Scientist: The target is peptide deformylase from Pseudomonadota: MALLNVRTIPDPVLRQVAKPVANVDARVRKLMDDMVETMYAEHGIGLAATQVGILERIIVVDLTDERDGSEAIRMVNPEIIWTDTAETYKFNEGCFSVAADVSDRSSRFFAIVERPKRVKVRYLDHNGKQQEIEAEDLYSSALQHEIDHLNGILFIDHLSKLKRDMILKKLDKARREQSGRVL

The starting minibinder is: NKFVRQFMKDFLEAFVDHEEFEQAEFMIEQLRKRLPKASDKMKRQVAALIERYKIKKAAAEAQ

Computed backbone of the complex, before any changes:
């Protein structure tokens, strides 16, 4: 298994819409395995193929303690088919796609994002079999966050313009300070 | 579960260190819901982070 390169803003790939996968074949399964390993190496709970420069509708999520790939959920062509319109869930969201330095966990930016508390997601598993799952709270937010990536949406897009612009300004400043340290 | 608690504790530490007090306070609330099942080590680590949060917040408010 190989670690994939995580892309950060302003990489234009992060704003593209991923295309549906026609067949869950050996290539797609290997990609999902590499994505799981990349997610674990980043100590994350989710990863979208868009974040590694691959414009296919593929995500992986794992909130479990096993962290050996056995309990990771692999989703091909995930689709939100229902959302809870009555209740929401708030969480501090962050990902390496919004970071000053992808190799430095402390360089990520975070914001509180409010999303539907519950969702139902329809998807193809690693064997190409259709599955349906209902998720709530952190798991629901994780799935929505990763599916947003497939549509070119970042978690900062859920914020007010002021908060989003503040994060982008801080990110630009942090990057300039890092490049100014060379030699 | 244990991974999720560690995941949230790591976020809390980052928020405290960067003085993101709103995010820190929110994460403390989320972690407190999960602490009863945590190890004694985890409980002590979170308590220390909460104390650092209080110290930094008080210092920032005094400015």
């Amino acid at each position: 298994m190989a670690l994939l390169n995580v892309r950060t803003i302003p990489d234009p790939v992060l704003r593209q819409v991923a295309k549906p996968v026609a067949n869950v074949d050996a290539r797609v399964r290997k990609l999902m395995d590499d994505m799981v390993e990349t997610m674990y190496a980043e100590h994350g709970i989710g990863l979208a193929a868009t974040q590694v420069g691959i414009l296919e509708r593929i995500i992986v999520v794992d909130l479990t303690d096993e962290r050996d790939g056995s309990e990771a959920i692999r989703m091909v062509n995930p689709e939100i088919i229902w959302t809870d319109t009555a209740e929401t869930y708030k969480f501090n969201e962050g990902c390496f796609s919004v970071a000053a330095d992808v190799s430095d966990r402390s360089s990520r930016f975070f914001a509180i994002v409010e999303r539907p508390k519950r969702v139902k997601v329809r998807y193809l598993d690693h064997n190409g079999k259709q599955q349906e799952i209902e998720a709530e709270d952190l798991y629901s937010s994780a799935l929505q966050h990763e599916i947003d990536h497939l549509n070119g949406i970042l978690f900062i897009d859920h914020l007010s313009k002021l908060k989003r612009d503040m994060i982008l300004k801080k990110l630009d400043k942090a990057r300039r300070e890092q490049s100014g340290r060379v030699l | 579960n244990k991974f999720v608690r560690q995941f949230m504790k790591d976020f809390l530490e980052a928020f405290v260190d960067h003085e993101e007090f709103e995010q820190a306070e929110f994460m403390i609330e989320q972690l407190r819901k999960r602490l009863p099942k945590a190890s004694d080590k985890m409980k002590r680590q979170v308590a220390a982070l909460i104390e650092r949060y209080k110290i930094k917040k008080a210092a920032a408010e005094a400015q």

Colleague: All structures and binding outcomes here are computed predictions, not measurements.

Scientist: Binder Gln30, in helix 2, only grazes target Tyr89. Would p.Gln30Met hurt the binder's grip?

Colleague: No, predicted binding holds steady. Methionine rests against target Tyr89 and Phe91 without evident benefit, so the starting design remains the incumbent.

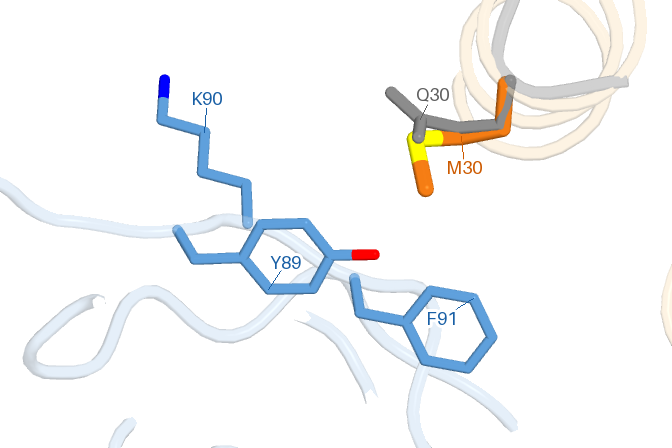
Binder p.Gln30Met beside target Tyr89, Lys90 and Phe91, with the old side chain gray, the new orange and target residues blue. Only one of the repeated predictions is pictured each time, with dashes for its possible hydrogen bonds; only those that persist from model to model count as bonds in the text.

Scientist: Binder Lys2, in helix 1, hydrogen-bonds through its backbone to target Asp65. Does p.Lys2Asn strengthen binding?

Colleague: No, modelled binding stays about the same. Binder Glu22 loses contact with target Ile112, but the backbone bond survives, presumably needing no particular side chain. Lys2 stays.

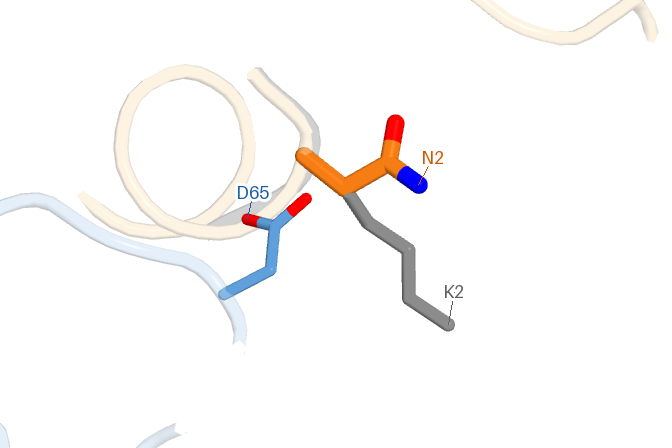
Binder p.Lys2Asn beside target Asp65.

Scientist: Binder Ala14, in helix 1, has no lasting target contact. With p.Ala14His, is binding tightened or loosened?

Colleague: Greatly tightened, by the look of the prediction. Histidine reaches target Ser106 and Phe110, probably filling space alanine leaves empty. Binder Phe11 also gains contact with target Phe91, and binder Gln23 adds hydrogen bonds to target Asn92 and the Phe110 backbone. This variant becomes the incumbent.

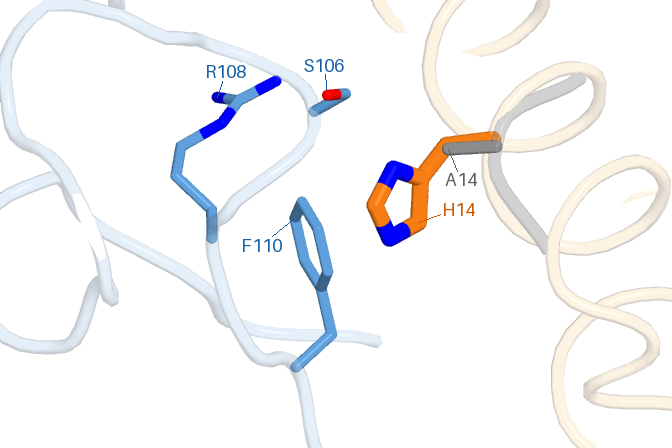
Binder p.Ala14His beside target Ser106, Arg108 and Phe110.

Scientist: Binder Phe15, in helix 1, lies against target Asn92 and Phe110, while binder loop residue Glu20 forms a salt bridge with target Lys170. Should I expect p.Phe15Arg with p.Glu20Tyr to boost binding?

Colleague: No, expect a steep decline. The variant cannot be placed reliably on the target. Losing the aromatic packing, the charge pair or both could be responsible, and neither substitution is kept.

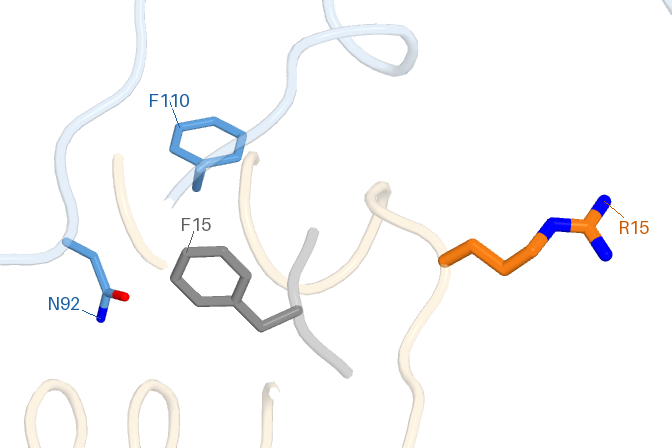
Binder p.Phe15Arg, overlaid on the incumbent's pose, beside target Asn92 and Phe110.

Scientist: The binder's terminal Asn1 hydrogen-bonds to the backbone of target Leu63 and touches Asp65 in the same loop. How does p.Asn1Ile look for binding?

Colleague: Poor; predicted binding deteriorates sharply. Isoleucine merely brushes target Leu63, Thr64 and Asp65. A branched hydrocarbon may be ill suited beside these polar backbone groups and the charged aspartate. Asn1 stays.

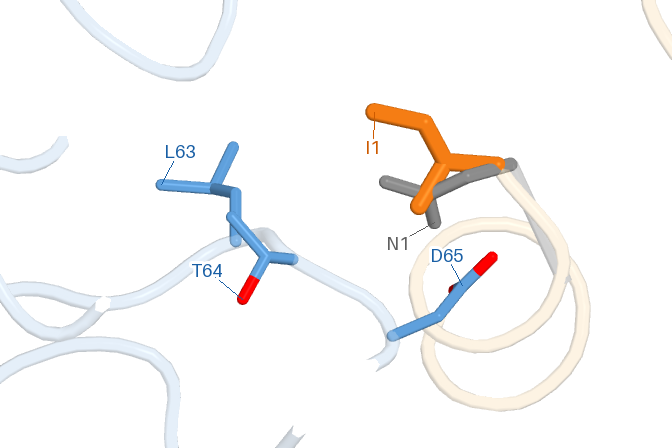
Binder p.Asn1Ile beside target Leu63, Thr64 and Asp65.

Scientist: Take that same asparagine, bonded to target Leu63. What's the effect of p.Asn1Glu on binding?

Colleague: Neutral, as modelled, so the incumbent stands. Glutamate also loses the hydrogen bond and only skims target Asp65. That suggests isoleucine's penalty involves its greasiness or shape, beyond the missing bond.

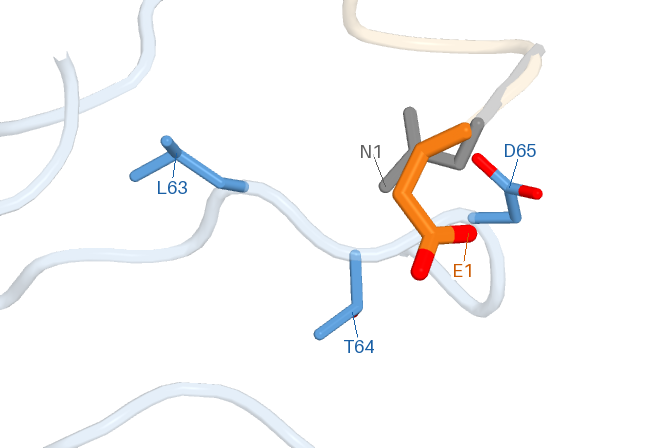
Binder p.Asn1Glu beside target Leu63, Thr64 and Asp65.

Scientist: In helix 1, binder Phe3 nestles against target Ile45, Asp65 and Arg67, and binder Phe15 against target Asn92 and Phe110. Would p.Phe3Tyr with p.Phe15Leu hurt the grip?

Colleague: Yes, it would severely weaken predicted binding, and no dependable pose emerges. The added hydroxyl may fit badly, or leucine may cover too little surface, but the pair leaves that unresolved. Both are dropped.

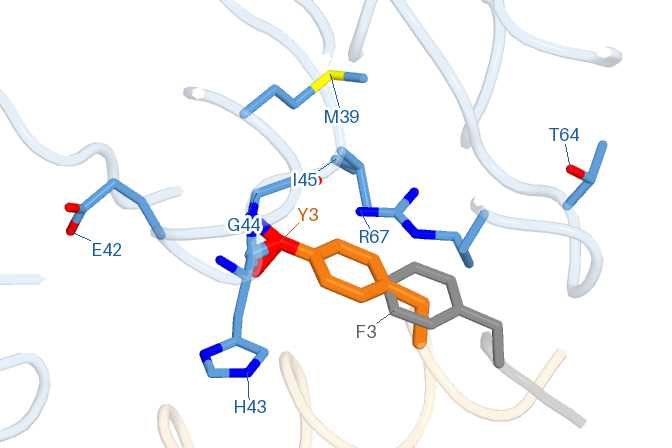
Binder p.Phe3Tyr with target residues including His43, Gly44, Ile45 and Arg67.

Scientist: Binder Phe7, in helix 1, contacts target Ile45 and Phe91. Does p.Phe7Gln strengthen binding?

Colleague: No, computed binding gets much weaker. Glutamine hydrogen-bonds to target Arg105 instead. Binder Val4 shifts from target Leu63 to Leu138, and binder Phe11 and His14 lose target Phe91 and Phe110, respectively. A polar amide seems a poor match for this hydrophobic patch, so Phe7 stays.

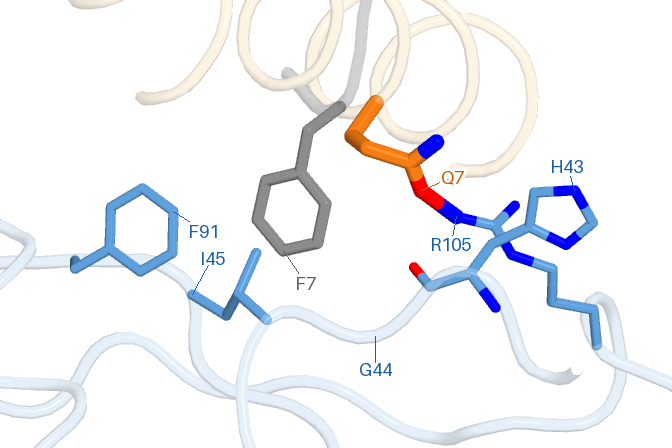
Binder p.Phe7Gln with target residues including Ile45, Phe91 and Arg105.

Scientist: Binder Phe3 sits against target Ile45, Asp65 and Arg67, while binder Gln23, in helix 2, hydrogen-bonds to target Asn92 and Phe110. With p.Phe3Asn and p.Gln23Met, is binding tightened or loosened?

Colleague: Greatly loosened, the prediction suggests, with no trustworthy pose. Asparagine removes a ring, and methionine cannot reproduce glutamine's side-chain hydrogen bonds. Either could matter, and neither is carried forward.

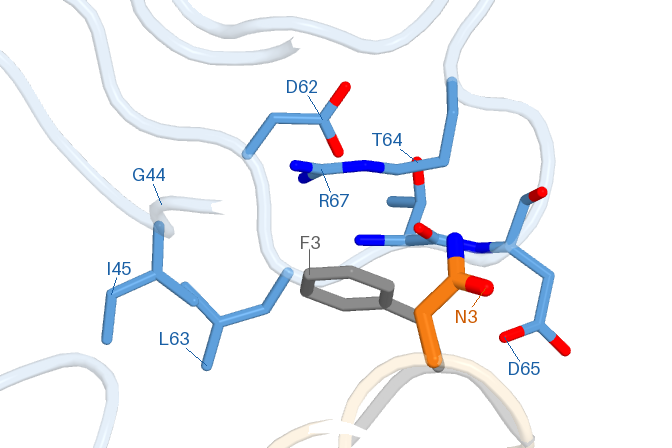
Binder p.Phe3Asn, overlaid on the incumbent's pose, near target Ile45, Asp65 and Arg67.

Scientist: Binder His14 rests on target Ser106 and Phe110. Should I expect p.His14Trp to boost binding?

Colleague: No, expect a large decline. Tryptophan touches target Ser106, Arg108, Phe109 and Phe110, hydrogen-bonding to the backbones of the first two. However, binder His18 loses its hydrogen bond to target Ser106, and binder Gln23 loses one to target Asn92. The bulkier ring may unsettle its neighbors, so His14 stays.

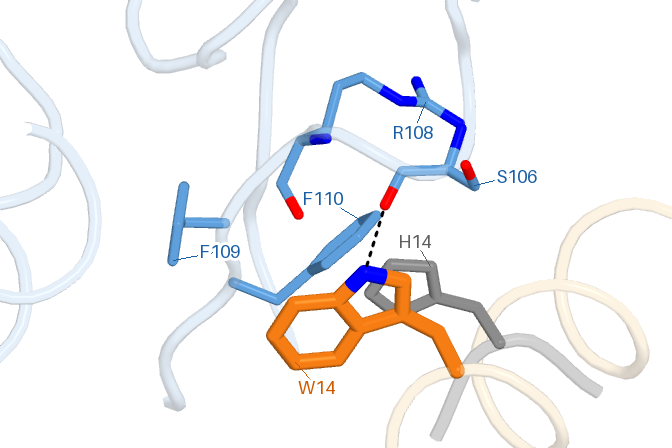
Binder p.His14Trp beside target Ser106, Arg108, Phe109 and Phe110.

Scientist: Binder Phe26, in helix 2, covers target strand residues Lys90, Phe91 and Ile112. How does p.Phe26Val look?

Colleague: Poor; modelled binding deteriorates. Of those three, valine keeps only Ile112, probably being too short for the others. Binder Gln30 gains a hydrogen bond to target Tyr89, but binder His14 and His18 lose contacts with target Ser106. The incumbent stands.

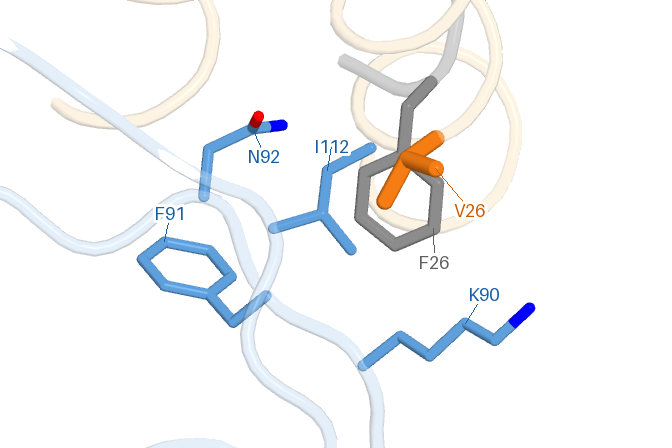
Binder p.Phe26Val beside target Lys90, Phe91, Asn92 and Ile112.

Scientist: Back to binder Asn1, which engages target Leu63 and Asp65. What's the effect of p.Asn1Gln?

Colleague: Neutral, by prediction. Glutamine loses the hydrogen bond and scarcely reaches either residue. As with glutamate, a polar side chain appears sufficient. Asn1 is retained.

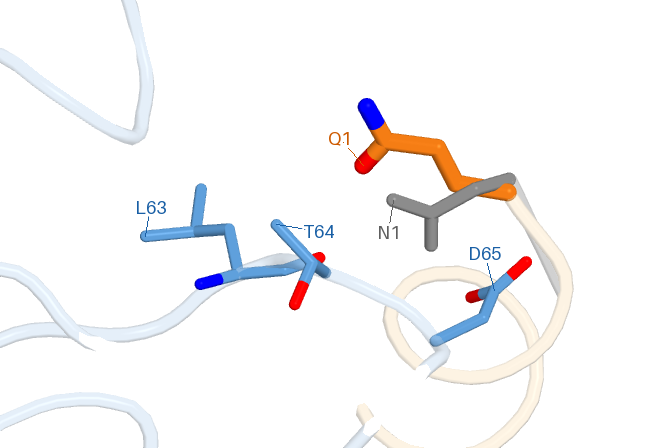
Binder p.Asn1Gln beside target Leu63, Thr64 and Asp65.

Scientist: Binder Phe11, in helix 1, meets target Phe91, Asn92 and Phe110, while binder Gln30 grazes target Tyr89. Would p.Phe11Tyr with p.Gln30His hurt the grip?

Colleague: No, it is predicted to improve it. Tyrosine keeps the same three partners, and histidine settles against target Phe91. Extra ring packing may help, though neither substitution can be credited alone. Both enter the incumbent.

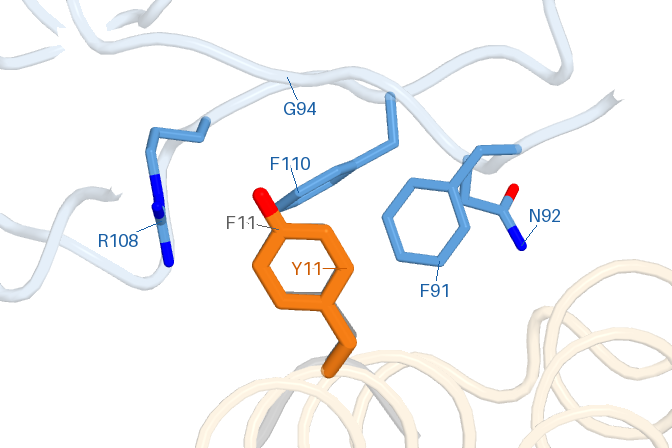
Binder p.Phe11Tyr with target residues including Phe91, Asn92 and Phe110.

Scientist: Binder Phe7 still bridges target Ile45 and Phe91. Does p.Phe7Leu strengthen binding?

Colleague: No, computed binding stays about the same. Leucine only brushes target His43 and Ile45. Binder Tyr11 and His18 lose target Asn92 and Ser106, respectively, while binder Gln23 gains target Ile112. Given glutamine's result, hydrophobic character may matter more here than the ring itself. Phe7 stays.

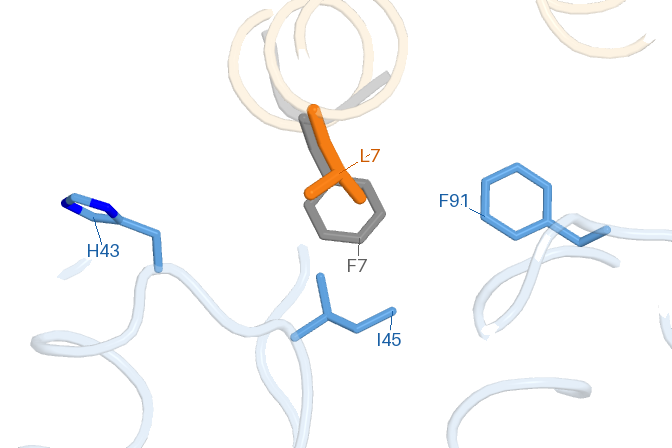
Binder p.Phe7Leu beside target His43, Ile45 and Phe91.

Scientist: Binder Phe3 now lies among target Ile45, Leu63, Asp65 and Arg67. With p.Phe3Asn alone, is binding tightened or loosened?

Colleague: Drastically loosened, by the look of the model, which finds no convincing placement. A small polar amide probably cannot replace the ring's broad contact with these loops. Phe3 is kept.

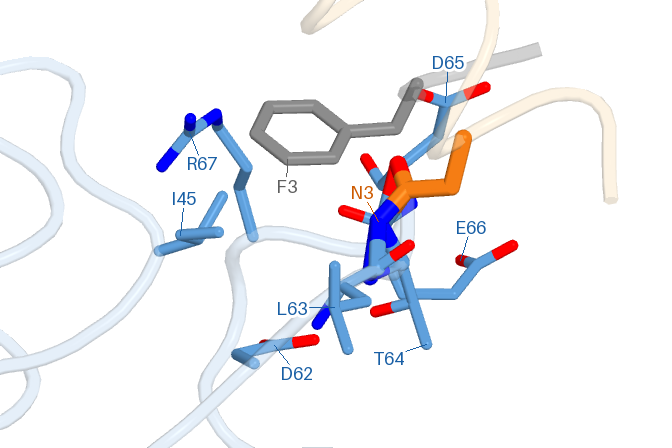
Binder p.Phe3Asn with target residues including Ile45, Leu63, Asp65 and Arg67.

Scientist: Binder His18, in helix 1, touches target Ser106 and hydrogen-bonds to its backbone, while binder Phe26 covers target Lys90, Phe91 and Ile112. Should I expect p.His18Leu with p.Phe26Tyr to boost binding?

Colleague: No, expect a decline. Leucine makes no lasting contact and tyrosine loses target Phe91, although binder His30 gains a hydrogen bond to target Tyr89. Either loss might explain the drop, and the incumbent stands.

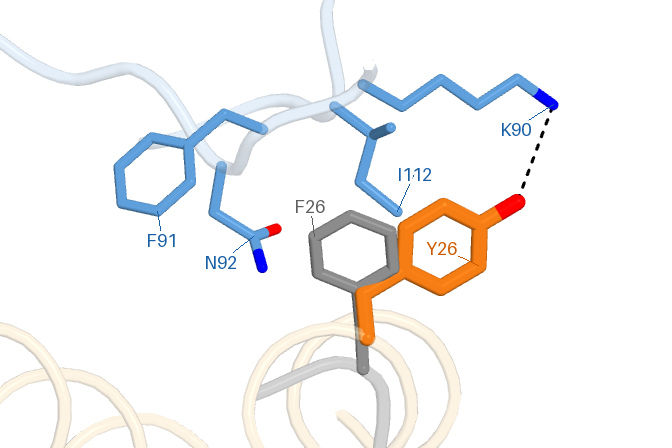
Binder p.Phe26Tyr beside target Lys90, Phe91, Asn92 and Ile112.

Scientist: With binder Phe26 still on target Lys90, Phe91 and Ile112, how does p.Phe26Leu look?

Colleague: Promising: predicted binding improves, making this the incumbent. Leucine keeps all three partners. Binder Glu22 and Gln23 gain target Ile112, and binder His30 gains target Tyr89, though binder His18 lets go of target Ser106. Longer than valine but smaller than phenylalanine, leucine may let helix 2 seat more snugly.

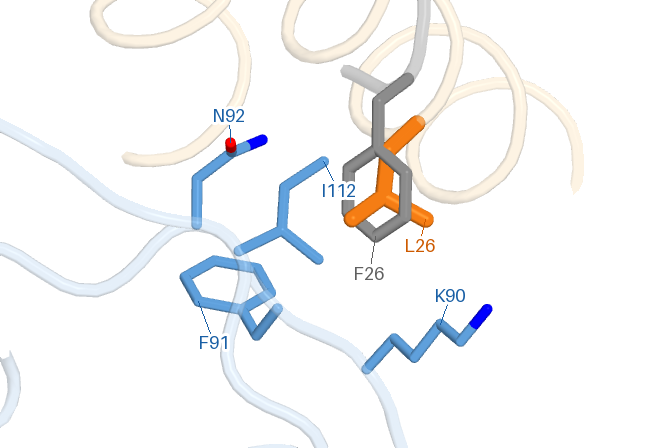
Binder p.Phe26Leu beside target Lys90, Phe91, Asn92 and Ile112.

Scientist: Which design is best overall?

Colleague: That last variant, predicted to bind far better than the start. It carries p.Phe11Tyr, p.Ala14His, p.Phe26Leu and p.Gln30His: NKFVRQFMKDYLEHFVDHEEFEQAELMIEHLRKRLPKASDKMKRQVAALIERYKIKKAAAEAQ

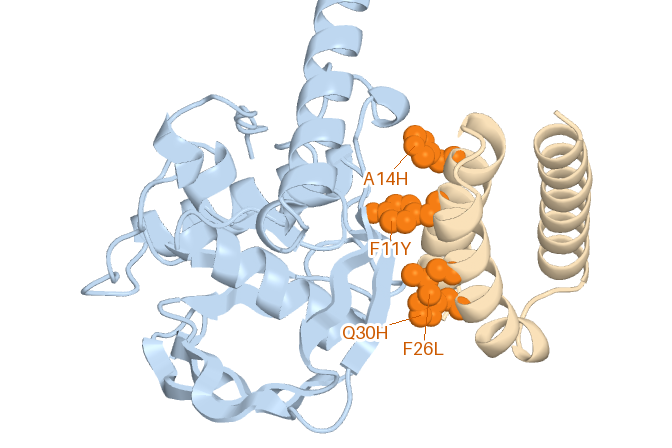
The whole final complex, with the target pale blue, the binder pale orange and side chains that differ from the start as orange spheres.

Scientist: So what does this target want from a binder?

Colleague: The predictions favor a largely hydrophobic face on helix 1. Binder Phe3 fits the target loops around Ile45 and Leu63, and position 7 takes phenylalanine or leucine. Binder Tyr11 and Phe15 lay rings against target Asn92 and Phe110, though the evidence for each comes from paired substitutions. At binder position 14, histidine beats both alanine and tryptophan beside target Ser106 and Phe110.

On helix 2, they favor leucine at position 26, spanning target Lys90, Phe91 and Ile112. Binder Gln23 supplies hydrogen bonds to target Asn92 and Phe110, and binder His30 meets target Tyr89 and Phe91 while bonding to the Lys90 backbone, though neither binder residue's contribution is isolated.

They also favor keeping binder position 1 polar, and avoiding amides at 3 and 7, excess bulk at 14 and a short side chain at 26. Added contacts alone do not ensure better predicted binding, especially when neighboring ones are lost.